Mutations in a minibinder directed against Thalassolituus GlpE

Target, the thiosulfate sulfurtransferase GlpE: MSFECINIAEAKTLLEENEVRIADIRDAMSFNENHMKDAVNVNNENLPEFLQNTPRDTPLIVCCYHGNSSKQAAQFFAEQGYTRVFSLDGGFEMWKMAVPELCVR

Starting binder, an 84-residue minibinder: MSESLKEEILRRVEEYVREYARKYPQYAEGLEEMLERLRRLVRLASDREFIRYVYDHAIWYPKDFQQEIIRIVEEVEREYARQQ

Backbone model:
Amino acid sequence: MSFECINIAEAKTLLEENEVRIADIRDAMSFNENHMKDAVNVNNENLPEFLQNTPRDTPLIVCCYHGNSSKQAAQFFAEQGYTRVFSLDGGFEMWKMAVPELCVR
Amino acid sequence: MSESLKEEILRRVEEYVREYARKYPQYAEGLEEMLERLRRLVRLASDREFIRYVYDHAIWYPKDFQQEIIRIVEEVEREYARQQ
């Protein structure tokens, strides 16, 4: 199983056409300050619940700061059996500049 | 004291992380982002928040990495507790 990298335009299209889960793997301070609308801050504490409650065929966008760490986390989810896993190129830092209307505090 | 604890954790974690990334280049990109964020969190986060992030981010990497991160953090904590 493997993941795909997607850019912001591809992510917007995915969100428009599907029910997507967004796993934000940034620290809690960064997440609480600003994050992608409907994202879940996934961490050591809630990862088991996230895995239990997210169907394996759910399109899953993984978001970090700049799109580097999200590739490793996306690979982790792919190995757990998720069939549609995407790492967001540019991370939240690029997302917040390009699509501020889909960010929440 | 709290910045001293975080700084020592960062120093030892960074040393290990850089060695791990050199041995396993496929992890280097993500691990460098981890270190960059830790350097910022030393100044921005409480001890508890900093340590939580260290543990939270390690979960995406192999078990040997996770175990060594835990060992480092616990060792530094014990050393600092003895100094109190």
């Amino acid at each position: 199983m493997s993941f795909e990298c997607i850019n912001i335009a591809e992510a917007k299209t995915l969100l428009e056409e599907n029910e997507v889960r967004i796993a934000d793997i940034r620290d809690a301070m960064s997440f609480n300050e600003n994050h992608m609308k409907d994202a879940v801050n996934v961490n050591n504490e809630n990862l088991p619940e996230f895995l239990q409650n997210t169907p394996r065929d759910t399109p899953l966008i993984v978001c970090c700061y700049h799109g580097n760490s999200s590739k490793q986390a996306a690979q982790f989810f792919a190995e757990q059996g998720y069939t549609r896993v995407f790492s967001l190129d540019g991370g939240f830092e690029m997302w917040k500049m390009a699509v501020p209307e889909l960010c929440v505090r | 004291m709290s910045e001293s604890l975080k700084e020592e954790i960062l120093r030892r974690v960074e040393e290990y992380v850089r060695e791990y990334a050199r041995k396993y280049p496929q992890y280097a990109e993500g691990l460098e982002e981890m270190l960059e964020r830790l350097r910022r969190l030393v100044r921005l986060a409480s001890d508890r928040e900093f340590i939580r992030y260290v543990y939270d981010h390690a979960i995406w990497y192999p078990k040997d990495f996770q175990q060594e991160i835990i060992r480092i953090v616990e060792e530094v904590e014990r050393e600092y507790a003895r100094q109190q």

The site on the target comprised a hydrophobic patch (Ile25, Val42, Leu47, Ala73, Phe76, Phe77) bordered by Asn43, Asn44 and Gln72, a loop and helix end spanning Cys64 to Lys71, and an edge formed by Asp27, Met29 and Ser30. The binder met it mainly with helices 2 and 3. All structures and effects were computed from predictions of the interface, and none was measured.

Each mutant was made from, and compared with, the best design so far, termed the incumbent. Below, residues belong to the binder unless assigned to the target.

1. With Arg37→Glu + Asp56→Arg, predicted binding suffered. Arg37 (helix 2) had formed a salt bridge with target Asp27 and a hydrogen bond with target Ser30. Glu37 instead put like charges together, although Arg40 took over both interactions. Arg56 (helix 3) lost the aspartate's hydrogen bond to the backbone of target Asn44. Either change could have been responsible.

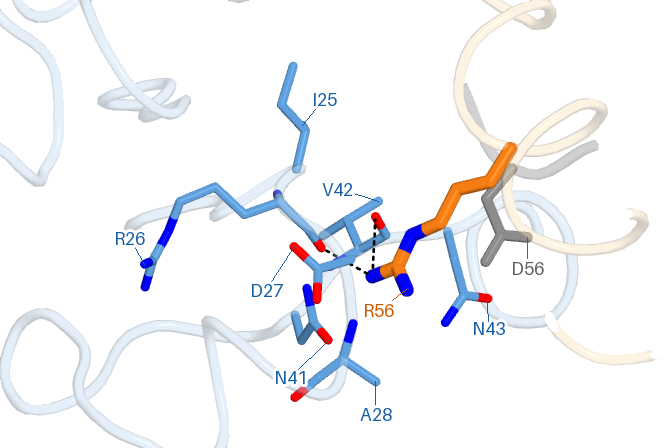
Asp56→Arg near target Val42 and Asn43, with the old side chain in gray, the new one in orange and target residues in blue. The close-ups each come from a single predicted structure, whose polar contacts are dashed; the discussion ignores those that don't recur across predictions.

2. Applied to this binder, Arg37→Tyr + Trp60→Tyr was predicted to be roughly neutral. Tyr37 exchanged the salt bridge for packing and a hydrogen bond with target His66. In helix 3, Tyr60 retained target Ile25, Ala73 and Phe76 but no longer reached Val42, Leu47 or Phe77. The smaller ring may have sufficed, or Tyr37 may have compensated.

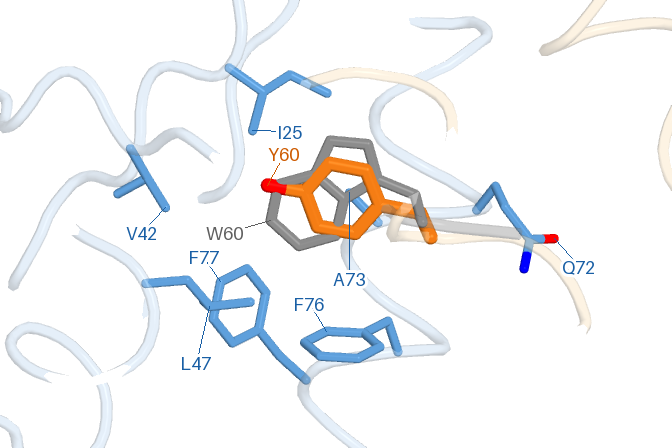
Trp60→Tyr among target Ile25, Gln72, Ala73 and Phe76.

3. There was reason to expect much weaker binding from Tyr27→Ser + Glu33→Asn. In helix 2, Tyr27 had rested on target Gln72, while Glu33 had hydrogen-bonded to the backbone of target His66, Asn68 and Ser69. The mutant could not be placed reliably, so its contacts were unknown. Both replacements were shorter and plausibly fell short of these partners.

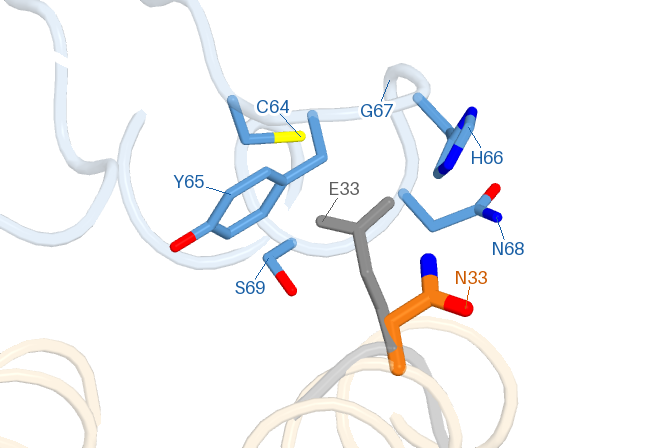
Glu33→Asn beside target residues Cys64 to Ser69.

4. With Glu29→Lys + Glu49→Val, predicted binding stayed put. Lys29 (helix 2) lost the salt bridge to target Lys71 but still lay against target Asn68, and Val49 (helix 3) preserved the contact with target Met29. The salt bridge thus appeared dispensable, as solvent-exposed ion pairs often are.

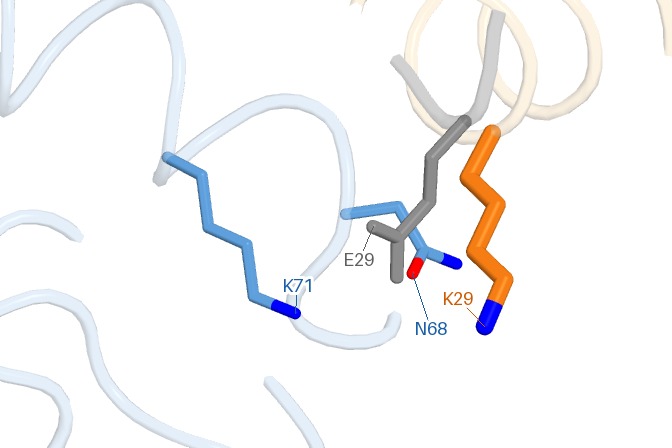
Glu29→Lys near target Asn68 and Lys71.

5. Our calculations indicated that Asp56→Phe + His57→Trp strongly disfavored complex formation. Both new rings on helix 3 reached target Ile25, but the hydrogen bonds from Asp56 to target Asn44 and from His57 to target Ser69 disappeared. Added bulk seemed a poor substitute for polar pairing here.

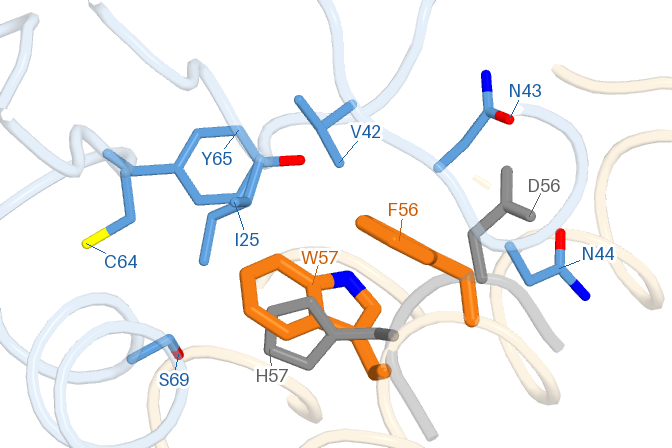
Asp56→Phe + His57→Trp near target Ile25, Asn44, Tyr65 and Ser69.

6. For Tyr27→Phe + Leu41→Lys, binding was expected to decrease sharply relative to the incumbent. Phe27 still contacted target Gln72, and Lys41 (helix 2) replaced packing on target Asp27 with a salt bridge. Elsewhere, Gly30 lost its backbone hydrogen bond to target Ser69, and Glu33 lost contact with target Tyr65. These shifts did not readily explain so large a decline.

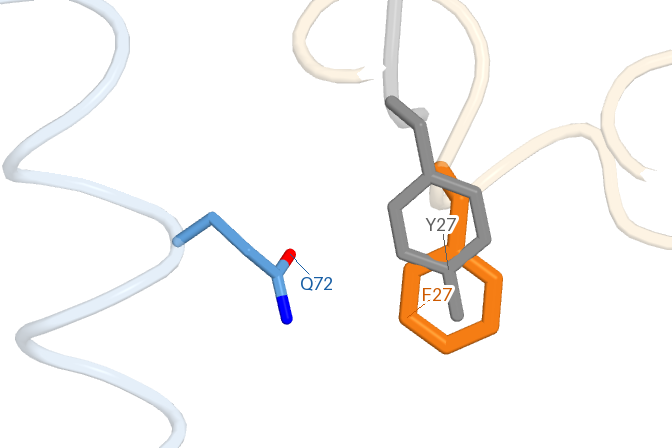
Tyr27→Phe beside target Gln72.

7. With Glu29→His + Gly30→Tyr, predicted binding suffered severely, and no dependable arrangement of the complex emerged. Gly30 had brought the helix 2 backbone within hydrogen-bonding distance of target Ser69, probably leaving little room for a ring. Since position 29 had accepted lysine, Tyr30 was the likelier cause.

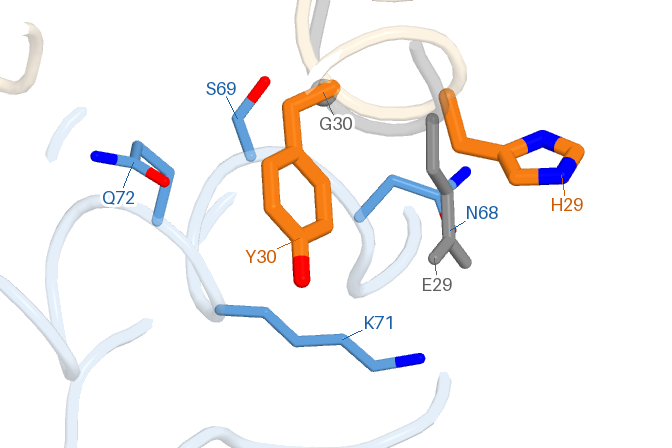
Glu29→His + Gly30→Tyr near target Asn68, Ser69, Lys71 and Gln72.

8. Leu44→Ile + Phe50→Val was predicted to be beneficial for binding. Leu44 (helix 2) had only grazed target Met29, whereas the β-branched Ile44 packed against that nonpolar side chain. Position 50 (helix 3) made no persistent target contact before or after, so any effect there was presumably indirect. The contributions were not separated, and this mutant became the incumbent.

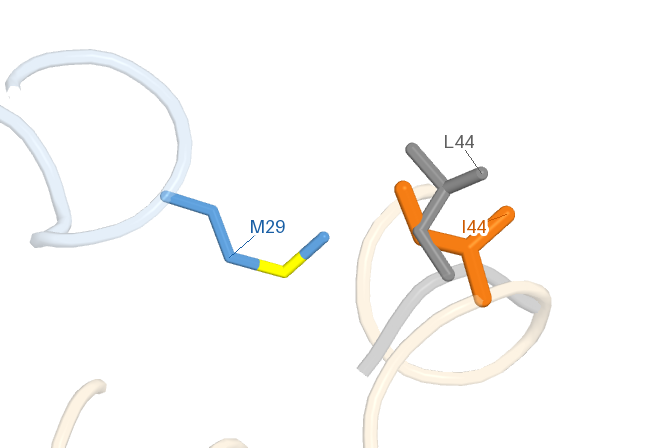
Leu44→Ile beside target Met29.

9. There was reason to expect that Arg37→Glu + Leu41→Pro weakened binding. Glu37 kept only the packing on target Tyr65, with Arg40 again supplying a hydrogen bond to target Ser30. Pro41 gave up the contact with target Asp27 and may have distorted helix 2. As in mutant 1, a carboxylate seemed ill suited to this acidic edge.

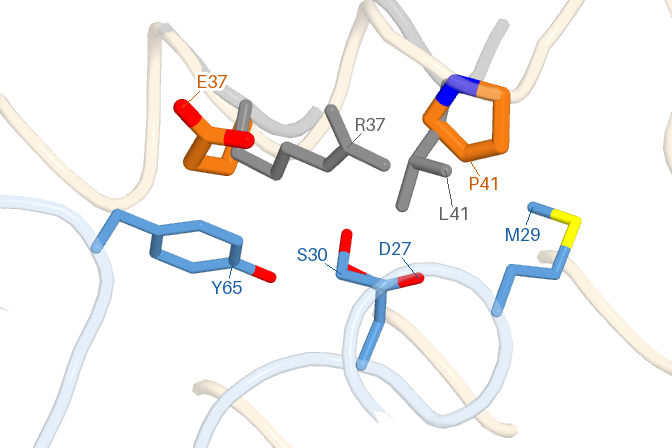
Arg37→Glu + Leu41→Pro near target Asp27, Met29, Ser30 and Tyr65.

10. With Ile59→Met + Trp60→Leu, predicted binding went down steeply. Ile59 (helix 3) had packed on target Asn43, Asn44 and Leu47, of which Met59 retained only Asn44. Leu60 contacted target Gln72 and Ala73 but left the rest of the hydrophobic patch. New hydrogen bonds to target Asn44 apparently could not offset the lost nonpolar packing.

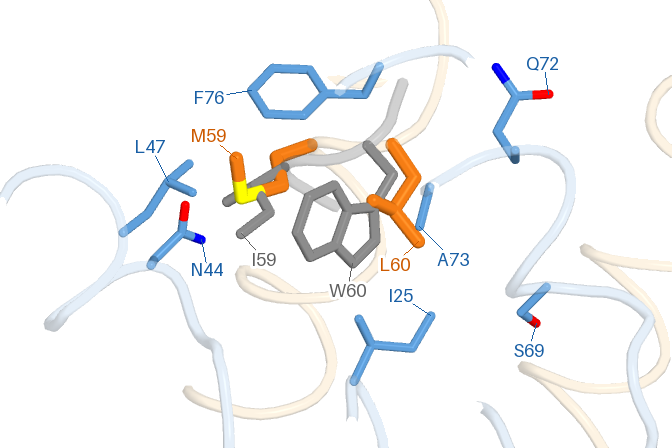
Ile59→Met + Trp60→Leu near target Asn44, Leu47, Gln72, Ala73 and Phe76.

11. Our calculations indicated that Gly30→Leu + Met34→Ile strongly disfavored complex formation. Leu30 lay against target Asn68 and Gln72 but lost the backbone hydrogen bond to target Ser69, and the Glu29 salt bridge also broke. Ile34 (helix 2) packed on target Ser69, which methionine had scarcely reached. Together with mutant 7, this suggested crowding at position 30.

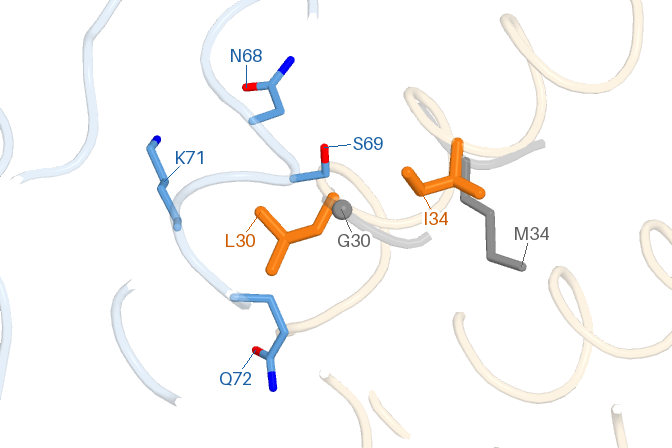
Gly30→Leu + Met34→Ile near target Asn68, Ser69 and Gln72.

12. For Asp56→Glu + Trp60→Tyr, binding was expected to fall far below that of the incumbent. Glu56 kept the charge but lost the hydrogen bond to the backbone of target Asn44, and Tyr60 again covered less of the patch. Tyr60 had been tolerated in mutant 2, which pointed toward the longer Glu56, although the accompanying mutations differed.

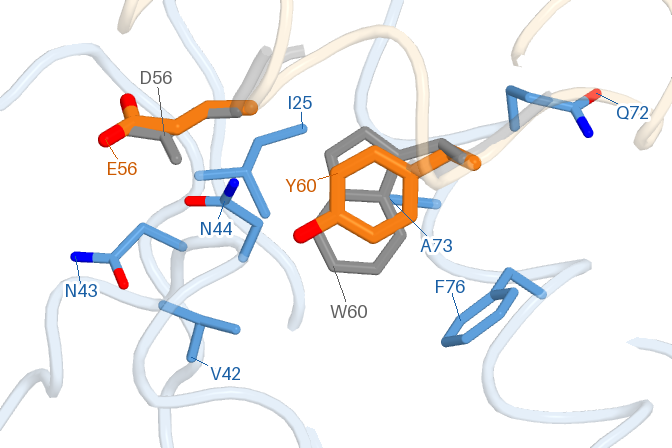
Asp56→Glu + Trp60→Tyr near target Ile25, Asn43, Asn44 and Phe76.

13. With Asp56→Asn + His57→Phe, predicted binding was essentially unaffected. Asn56 preserved both the packing on target Asn43 and the hydrogen bond to target Asn44, suggesting that geometry mattered more than charge. His57 only brushed target Ile25 and Tyr65 in this incumbent, so probably little was sacrificed when Phe57 settled against target Ser69.

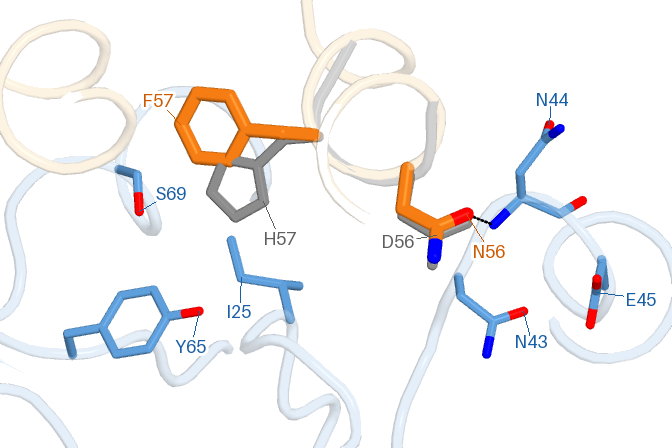
Asp56→Asn + His57→Phe near target Asn43, Asn44 and Ser69.

14. Glu33→Gln + Tyr55→Asn was predicted to be highly detrimental to binding. Gln33 still hydrogen-bonded to target Asn68 and Ser69 but lost the bonds to the backbone of target His66 and Ser69. A carboxylate can accept hydrogen bonds through both oxygens, which probably suited the loop's backbone NH groups better. Tyr55 (helix 3) had made only a marginal contact, with target Asn44, though its replacement may also have contributed.

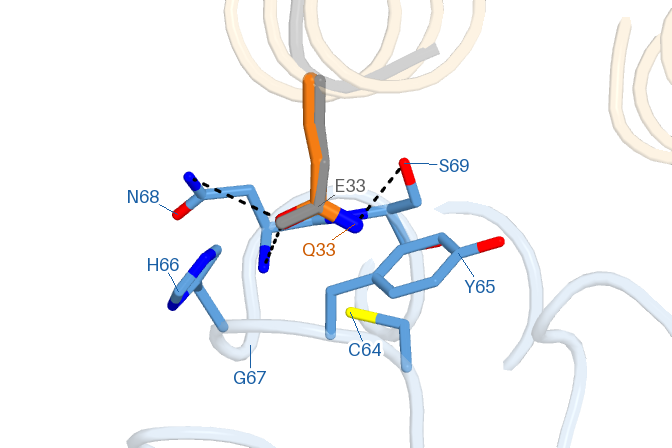
Glu33→Gln beside target Tyr65, His66, Asn68 and Ser69.

15. There was reason to expect that Met34→Ile + His57→Gln strengthened binding. Ile34 again packed on target Ser69, this time with Gly30 intact. The flexible, polar Gln57 hydrogen-bonded to the backbone of target Ile25, where histidine had made only a glancing contact. Either or both could have helped, and this mutant became the incumbent.

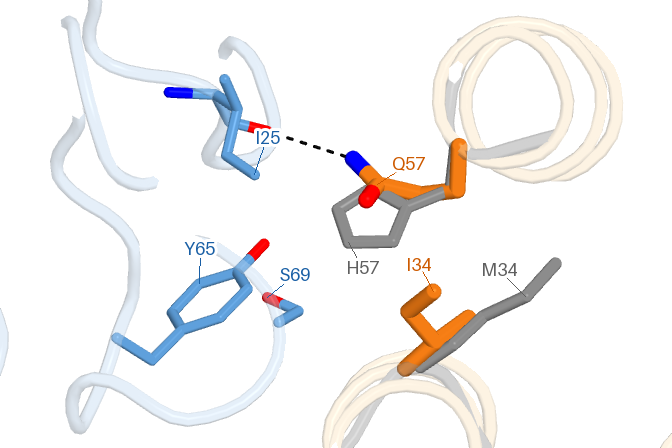
Met34→Ile + His57→Gln near target Ile25, Tyr65 and Ser69.

16. With Glu29→Asp + Trp60→Phe, predicted binding stayed about level. The shorter Asp29 lost the salt bridge to target Lys71, with little apparent cost. Phe60 no longer reached target Val42 or Leu47 but retained Ile25, Ala73, Phe76 and Phe77, so this ring seemed to cover enough of the patch. The incumbent was kept.

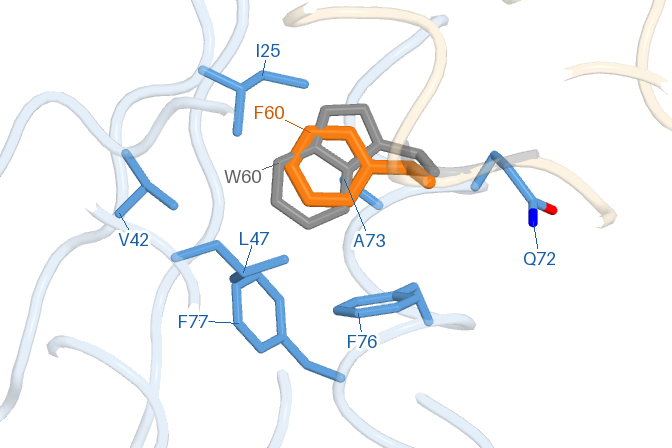
Glu29→Asp is not drawn.

The best design overall was mutant 15, carrying Met34→Ile + Leu44→Ile + Phe50→Val + His57→Gln. Its interface was modelled with confidence, and it was predicted to bind better than the starting binder.

Final binder: MSESLKEEILRRVEEYVREYARKYPQYAEGLEEILERLRRLVRIASDREVIRYVYDQAIWYPKDFQQEIIRIVEEVEREYARQQ

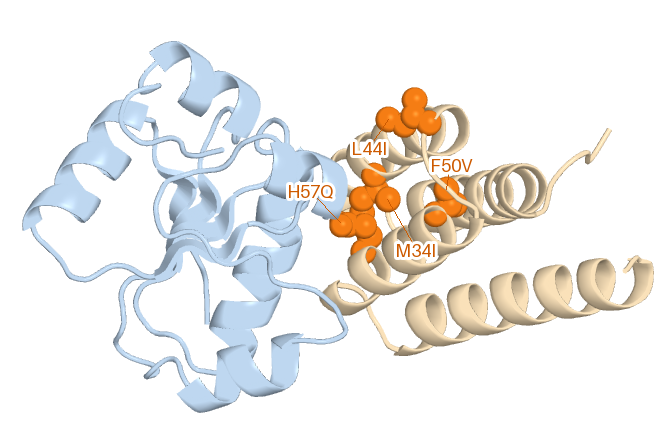
The final complex, with the target in pale blue, the binder in pale orange and side chains differing from the start as orange spheres.

Although mutations were always paired, the predictions favored a recognizable pattern. The interface appeared to rest on glutamate at binder position 33, bonded to the target's His66–Ser69 backbone; glycine at 30, allowing close approach; aspartate or asparagine at 56, bonded to target Asn44; and an aromatic residue at 60, flanked by Ile59, on the hydrophobic patch. Tryptophan covered that patch most fully, phenylalanine was tolerated, and tyrosine gave mixed results. The improved designs added isoleucines against target Met29 and Ser69 and a glutamine directed at the backbone of target Ile25, along with Val50.

Salt bridges seemed less important: position 29 tolerated charge reversal, and Arg37 no longer paired with target Asp27 in the final model. The predictions disfavored mutants with bulk at 30, an amide at 33, glutamate at 37, longer or bulkier residues at 56, leucine at 60, or replacements of Tyr27 or Leu41.